# Recognising the strand surface of a DUF3168 protein

A surface made of β-strands poses a mixed chemical problem. Nonpolar side chains lie beside charged ones, and a partner that covers the first must also accommodate the second, replacing the hydrogen bonds to water that it takes away. The DUF3168 domain-containing protein from *Shouchella* presents such a surface, bordered by loops, and a helical minibinder of 64 residues is modelled against it. All structures and binding effects here are computed estimates that await experimental confirmation.

Target sequence: MTTKLAVRAVNKAIIQALKTNDEVKALVDDRVYSRVPEGTPFPYIRVGEANVLPYDTKTSFGEQVAFVVHAWSIKPTNTEVFAMLNAVHRALTSITAIPDFSLRSVGRTNYEVFDDIDGKSVHGVYRIQYIVNNKE

Starting binder: SRLRRRVRRAIRAFWADFARENPNAPPDAYFDAFDAFAERFAEEQRERTGLSVRQLRALVRRLQ

Here is the predicted structure of the unmutated complex.
């Protein structure tokens, strides 16, 4: 356990937080995926692959675990995607514990909304980092 | 598609280089660097692909 990378534990915590959050469920039901099934109706959320950076101190092993959460809507305005991003923000910043790891902090978050390459859907991107240490 | 594969390869290369060169990056440094990379990639690929900078950034972010 202490030799495992934190990324799997953080990924599971993120997906659980999104799937159990009432605001997220009101917007996308259970349509939260790591890999989006073909034919998934809008709106939906994808949790992207993690990027992991070392975050060591003189006395501890730690990791910065960066995730990108994607929200897609087919509506002609940005309102639904912004609502999704707000719900994601509240769900993910409410995470207080990661099993087997000490959650030290949540890094600065940011988000952006833009048209997808096809010009038909609206794409929201929410970026978050968790800084975790192994339990000593 | 060839463009998607090129974008994925570029993203993987960016991440590998960033992680190697910045082992204790402060919070947000990765995302700021990614945004700069996406802009540079979009500018470099505009003439080759015939797509706008906005379209290329959207593709890069879609595949992030």
């Amino acid at each position: 356990m202490t030799t495992k990378l934190a990324v799997r534990a953080v990924n599971k915590a993120i997906i659980q937080a999104l799937k159990t959050n009432d605001e997220v469920k009101a917007l996308v039901d259970d349509r939260v995926y790591s890999r989006v099934p073909e034919g998934t109706p809008f709106p939906y959320i994808r949790v992207g692959e993690a990027n992991v950076l070392p975050y060591d101190t003189k006395t501890s092993f730690g990791e910065q675990v960066a995730f990108v959460v994607h929200a897609w809507s087919i509506k002609p305005t940005n309102t639904e995607v912004f609502a999704m991003l707000n719900a994601v923000h509240r769900a993910l910043t409410s995470i207080t514990a990661i099993p087997d790891f000490s959650l030290r902090s949540v890094g600065r978050t940011n988000y952006e909304v833009f048209d997808d390459i096809d010009g038909k859907s609206v794409h929201g991107v929410y970026r978050i980092q968790y800084i975790v240490n192994n339990k000593e | 598609s060839r463009l998607r594969r090129r974008v994925r390869r570029a993203i993987r290369a960016f991440w590998a280089d960033f992680a190697r060169e910045n082992p204790n990056a402060p919070p947000d440094a990765y995302f700021d660097a990614f945004d700069a990379f996406a802009e540079r990639f979009a500018e470099e690929q505009r003439e080759r692909t015939g797509l706008s900078v906005r379209q290329l950034r959207a593709l890069v972010r879609r595949l992030q």

Each mutant is compared with the parent, meaning the best design up to that point. Changes are always made in the binder, and residues of the target are identified as such.

## The third helix and the loop before it

The first mutant combines L51Y with R62A and scores far above the starting design. In the loop, L51 only grazes target I117, whereas the broader tyrosine rests against it. In helix 3, alanine gives up the arginine's salt bridge to target D116 but keeps the contact with target W72 and the backbone hydrogen bond to target R46.

Elsewhere, binder F18 leaves target L53, while P27 gains contact with target V106 and D28 engages target G107 and the backbone of target R108. Better seating of the whole binder may explain the gain, though neither change can be credited alone. Both are carried forward.

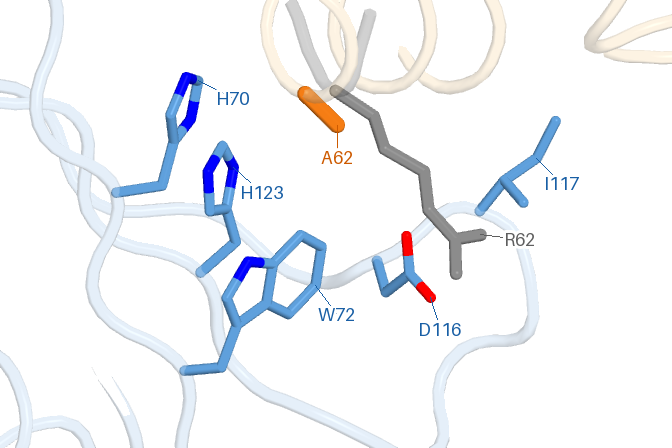
R62A, with the old side chain in gray, the new one in orange, and target residues including W72, D116 and H123 in blue. These views use one predicted model apiece and draw its polar contacts as dashes; only those that persist from model to model count as bonds in the text.

## The loop between the first and second helices

D28Q ranks far lower than the parent. The aspartate forms a salt bridge with target R108 and hydrogen bonds with that residue's backbone and with target Q129. Glutamine is longer and uncharged, so it probably cannot reproduce this arrangement. The mutant has no reliably modelled pose and is set aside.

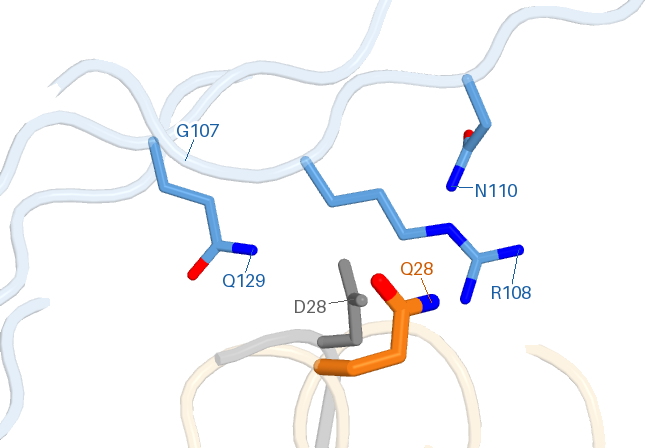
D28Q beside target G107, R108, N110 and Q129.

With P27Y, predicted affinity falls sharply. Proline lies against target Y55 and V106, while tyrosine touches target Q64, G107, Q129 and I131 and adds backbone hydrogen bonds. However, binder N24 loses its hydrogen bond to the backbone of target D56, and D28 releases target G107 and the R108 backbone. The new contacts seem to come at the expense of the loop's fit, so proline stays.

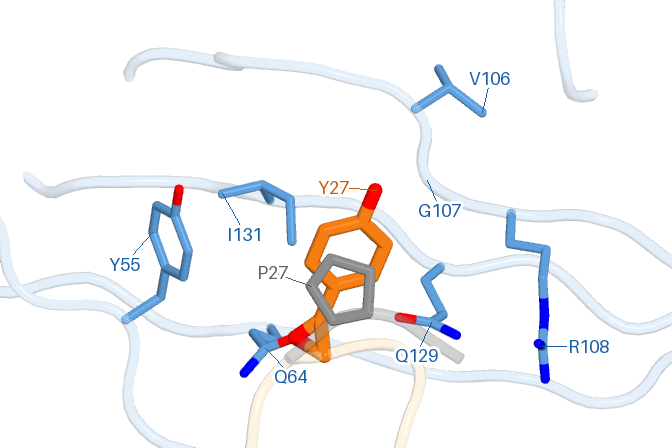
P27Y among target Y55, Q64, V106, Q129 and I131.

## Side chains along the helices

W15N, in helix 1, is predicted to be advantageous. Tryptophan covers target N51, V52 and L53, whereas asparagine hardly reaches N51. Binder F18 regains target L53, although hydrogen bonds from Y30 to target N51 and from A62 to target R46 disappear. Removing the bulky ring may let F18 settle, but the contacts explain the gain only in part. This mutant becomes the parent.

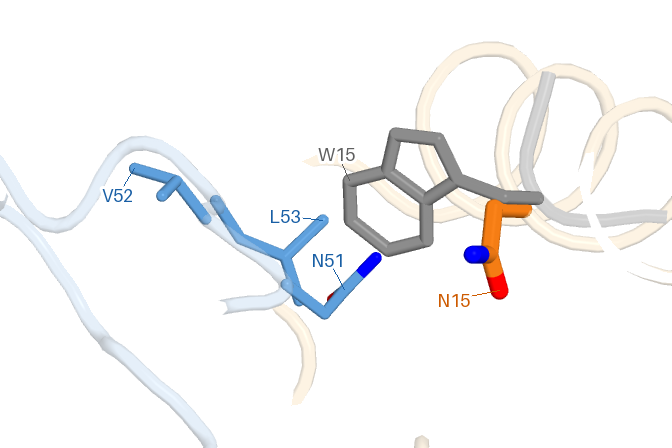
W15N next to target N51, V52 and L53.

The modelled interaction gets weaker with D35W in helix 2. Aspartate pairs with the positive charge of target R127, while tryptophan lies against target R127 and N110. Binder Q55 also gains contact with target I117, yet the added packing apparently fails to repay the lost salt bridge. D35 is retained.

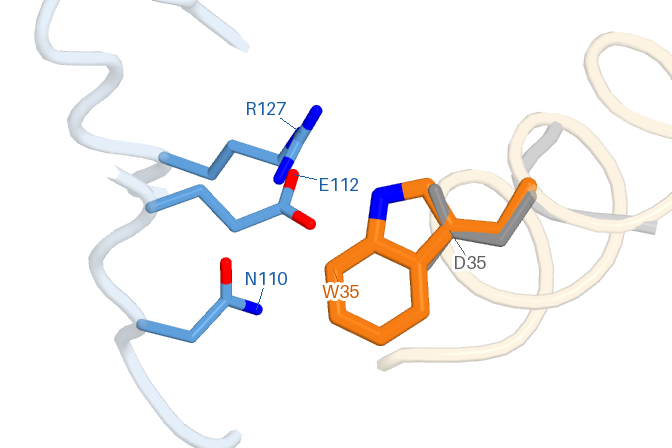
D35W with target N110, E112 and R127.

A62P is predicted to be severely damaging. Alanine sits against target W72 and H123, and no dependable placement emerges for the proline mutant. Proline lacks the amide hydrogen used in helical hydrogen bonding and may distort the end of helix 3. The parent is unchanged.

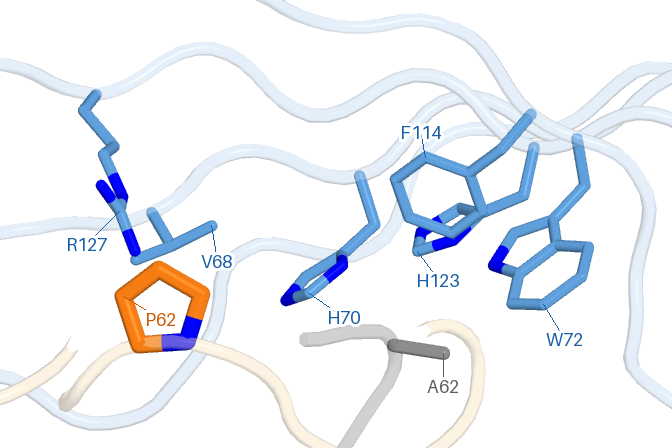
A62P laid onto the earlier design's pose, near target H70, W72, F114 and H123.

## Facing the target's arginines and neighbouring strands

Pairing D28Y with L63V gives a mutant that scores below the parent. Tyrosine touches target V106 and G107 and hydrogen-bonds to the G107 backbone, but forfeits the aspartate's bonds to target R108 and Q129. Binder D32 loses its salt bridge to target R108 too. In helix 3, V63 makes a backbone hydrogen bond to target R46, which leucine only brushes. The lost polar network is a plausible cause, although the changes are not separated. Neither is kept.

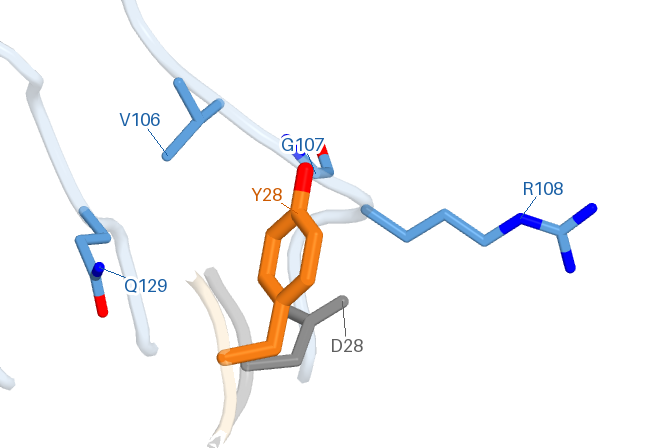
D28Y alongside target V106, G107, R108 and Q129.

Predicted affinity falls steeply with F31D. From helix 2, phenylalanine covers target A66 and V68 and lies against target R127 and Q129. Aspartate would remove that broad contact and bring a charge to a partly nonpolar patch, where shedding water is costly. This is an inference from the parent, since the mutant's pose is uncertain. F31 remains.

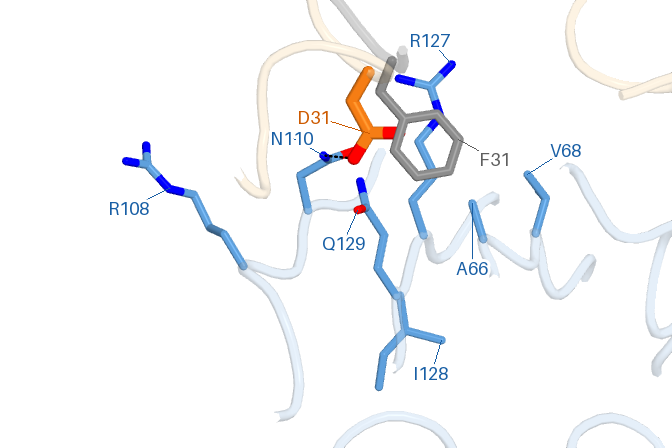
F31D amid target A66, V68, R127 and Q129.

The double mutant A25V and D28K ranks much lower and is dropped. Valine preserves the backbone hydrogen bond from position 25 to target Q64. Lysine, however, retains only a glancing contact with target Q129, and the links from binder D32 to target R108 and from P27 to target V106 vanish. A positive charge near target R108 is a likely liability, though valine may contribute.

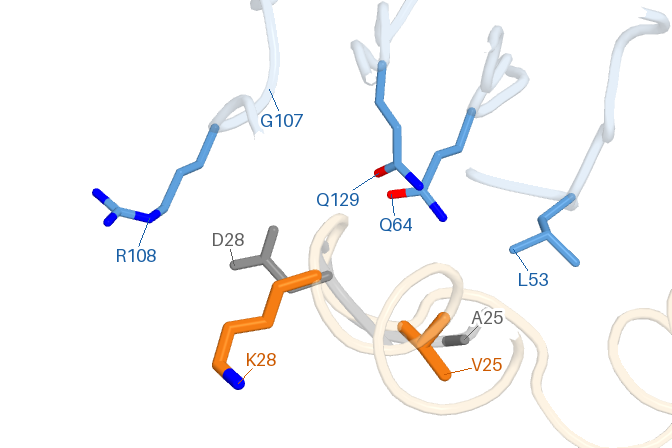
D28K and A25V with target L53, Q64, R108 and Q129.

## Helix packing across the strands

A62L scores below the parent. Leucine meets target W72 and H123 just as alanine does, so the contacts offer no direct explanation. A preference for a small, helix-compatible residue would fit this result and those with arginine and proline. Alanine stays.

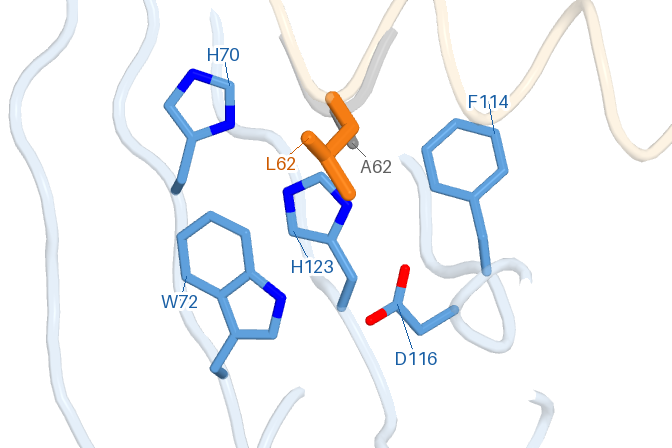
A62L near target H70, W72 and H123.

With Y30H in helix 2, the modelled interaction gets much weaker. Tyrosine rests on target N51 and A66, while histidine reaches only N51. The smaller, more polar ring may be a poorer cover for this part of the sheet, although the contact difference is modest for so large an effect. The parent keeps Y30.

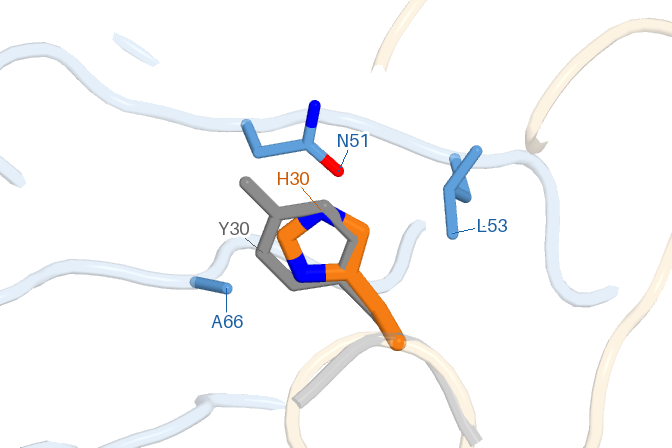
Y30H beside target N51, L53 and A66.

Predicted affinity rises with R61L in helix 3. Arginine forms a salt bridge with target E112 and lies on target F114, but it also brings its charge close to target R127. Leucine keeps the aromatic contact with neither charge interaction. Binder Q55 now touches target I117, and A62 recovers its backbone hydrogen bond to target R46. Relief of repulsion and a nonpolar partner for the ring plausibly outweigh the lost salt bridge. R61L joins the parent.

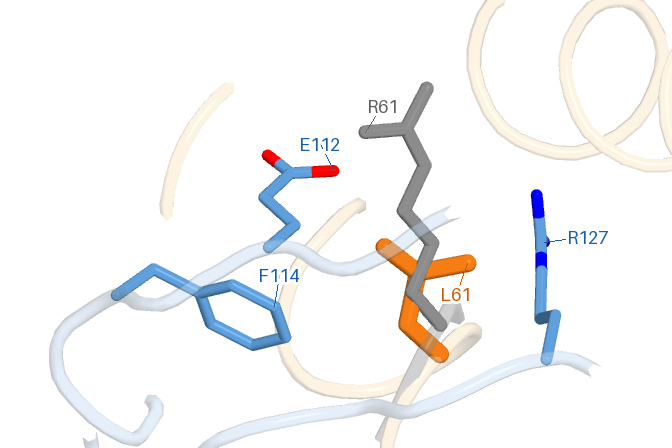
R61L with target E112, F114 and R127.

## The connecting loops and flanking helix positions

A25S together with D28E is predicted to be damaging. Serine loses the backbone hydrogen bond to target Q64 and only skims the surface. Glutamate touches target R108 without the aspartate's salt bridge or hydrogen bonds, and binder D32 loses its pairing with that arginine. New contacts from N15, P27 and Y30 do not make up the difference. Side-chain length may matter as well as charge at position 28, but the serine clouds that reading. Neither change is adopted.

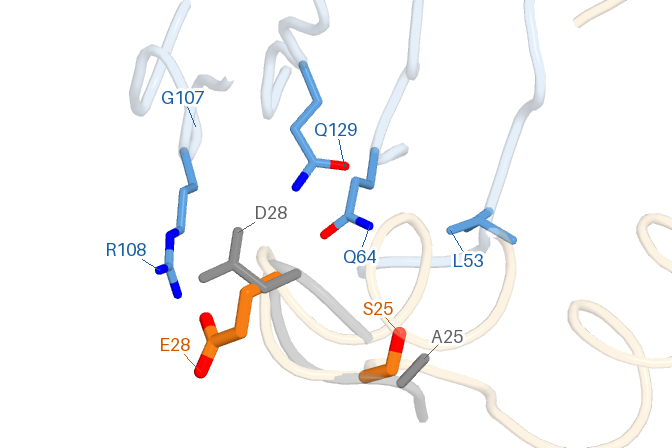
D28E and A25S near target L53, Q64, R108 and Q129.

F34W is predicted to be tolerated, ranking about level with the parent. Either ring at this helix 2 position makes only marginal contact with target R127, so the larger one apparently has little to add. Phenylalanine is kept.

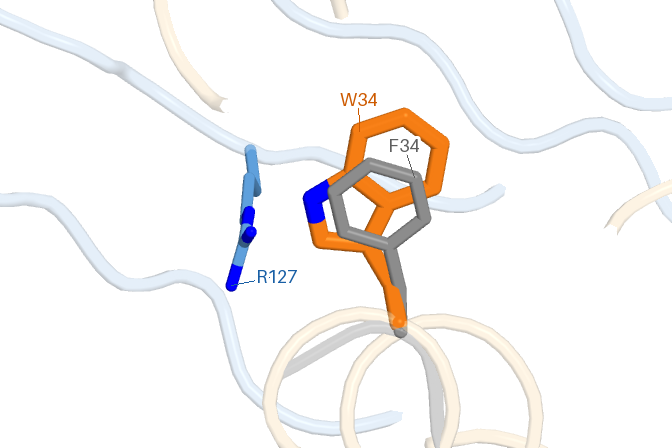
F34W next to target R127.

The mutant carrying Y30R and Y51V scores far below the parent. Arginine still touches target N51 and hydrogen-bonds to it, but no longer reaches target A66. Valine loses the tyrosine's hold on target I117. Binder A62 also leaves target W72, while binder Q64 gains a backbone hydrogen bond to target H70. Losing either aromatic ring could account for the decline, and both tyrosines stay.

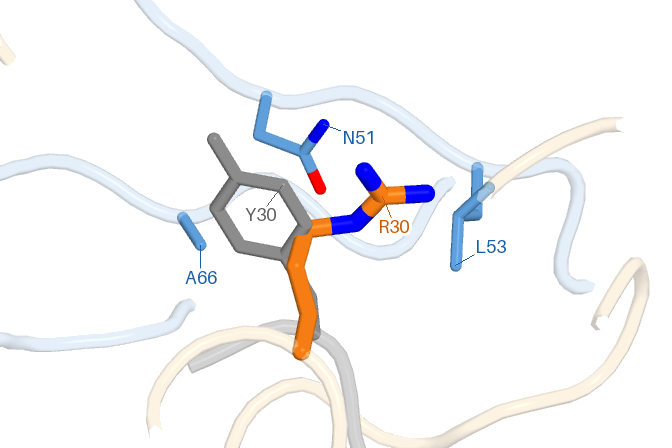
Y30R with target N51, L53 and A66.

When F18I accompanies D28Y, predicted affinity falls a long way. In helix 1, isoleucine fails to maintain the phenylalanine's contact with target L53. Y28 merely lies against target G107, without the aspartate's polar bonds. Binder F31 also withdraws from target Q129, and Q55 from target I117. Both mutants containing D28Y rank lower, which casts suspicion on that change without isolating it. The parent stands.

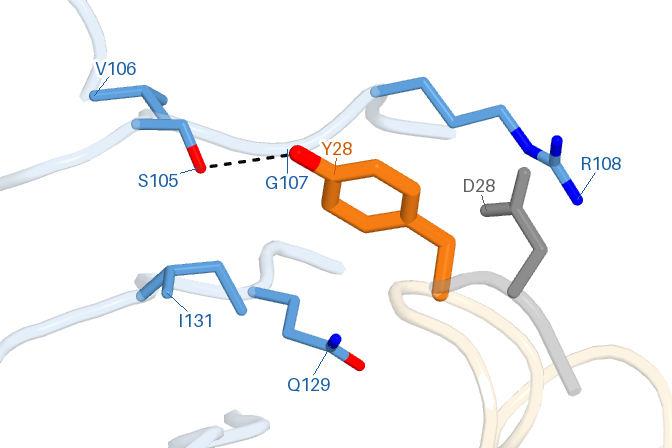
D28Y among target V106, G107, R108 and Q129.

R54L leaves the modelled interaction essentially unchanged. In the starting design this helix 3 arginine pairs with target D115, but in the present parent it has no persistent partner, and leucine finds none either. That probably explains the indifference, and R54 is retained.

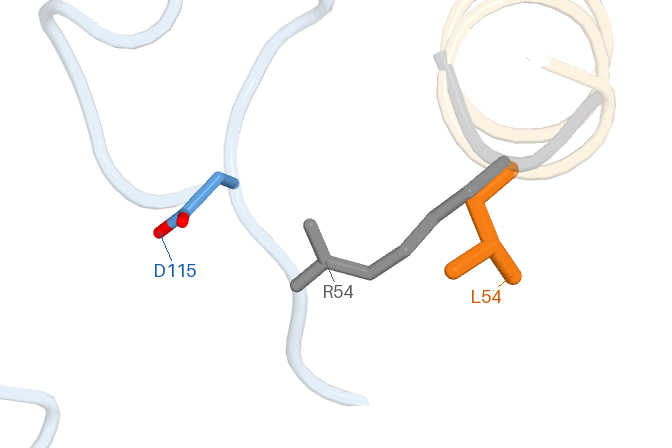
R54L beside target D115.

P26N ranks lower than the parent. Proline scarcely touches target Q64, and asparagine makes no lasting contact. Among their neighbours, A25 loses its backbone hydrogen bond to target Q64, and D28 loses target G107 and its own backbone bond to target Q129, although P27 gains such a bond. Proline's restricted backbone probably helps to hold the loop in shape, and it stays.

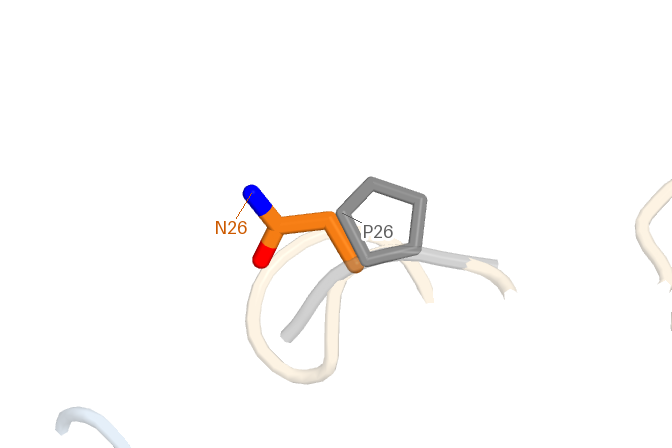
P26N, with no target residue close enough to be drawn.

Y30F combined with Y51F scores about the same as the parent. F51 rests on target I117 as tyrosine does, and F30 keeps target N51 while losing target A66. Both hydroxyl groups therefore appear dispensable. Since histidine at position 30 also loses target A66, its much poorer result more likely reflects ring size or polarity than that contact alone. The parent keeps its tyrosines.

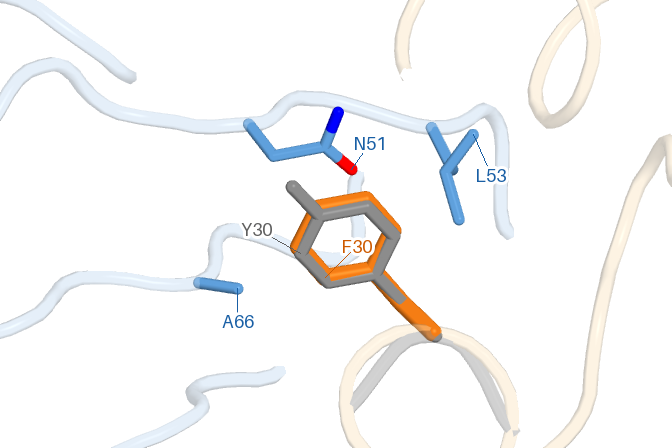
Y30F alongside target N51, L53 and A66.

## The whole interface

The best design carries W15N, L51Y, R61L and R62A. It ranks far higher than the starting binder, and its interface is predicted with confidence.

Final binder: SRLRRRVRRAIRAFNADFARENPNAPPDAYFDAFDAFAERFAEEQRERTGYSVRQLRALVLALQ

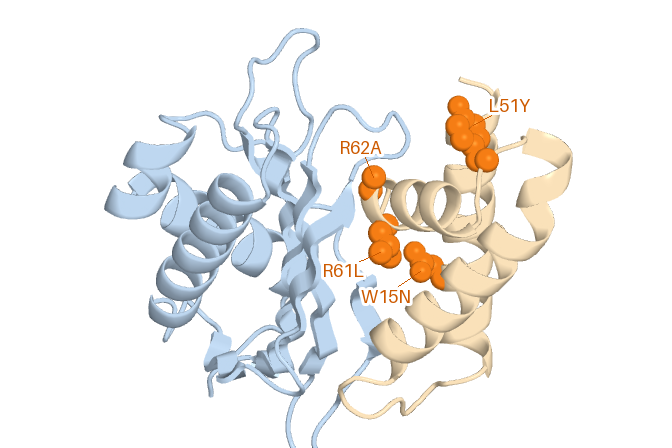
The whole final complex, with the target in pale blue, the binder in pale orange and the side chains that differ from the start as orange spheres.

At the polar part of this site, the predictions favor a precisely shaped loop and acidic side chains. Binder D28 ties together target G107, R108 and Q129, and every mutant that replaces it ranks lower. Prolines at 26 and 27 appear to position it, with the backbone of A25 bonding to target Q64. Binder D32 and D35 meet the charges of target R108 and R127, and R57 pairs with target E112.

For packing, the predictions favor phenylalanine at 31 over target A66 and V68, and tyrosine or phenylalanine at 30 against target N51. Aromatic rings also seem to suit position 51 against target I117 and position 18 against target L53, though that evidence comes from paired changes. Helix 3 does best with leucine at 61 on target F114 and a small alanine at 62 beside target W72. Positions 34 and 54 tolerate the replacements tried.

The modelled results argue against tryptophan at 15 or 35, a negative charge at 31, histidine at 30, proline or extra bulk at 62, and positive charges close to target R108 or R127. They also caution against adding local contacts at the cost of the loop's hydrogen bonds or the salt bridges to the target's arginines.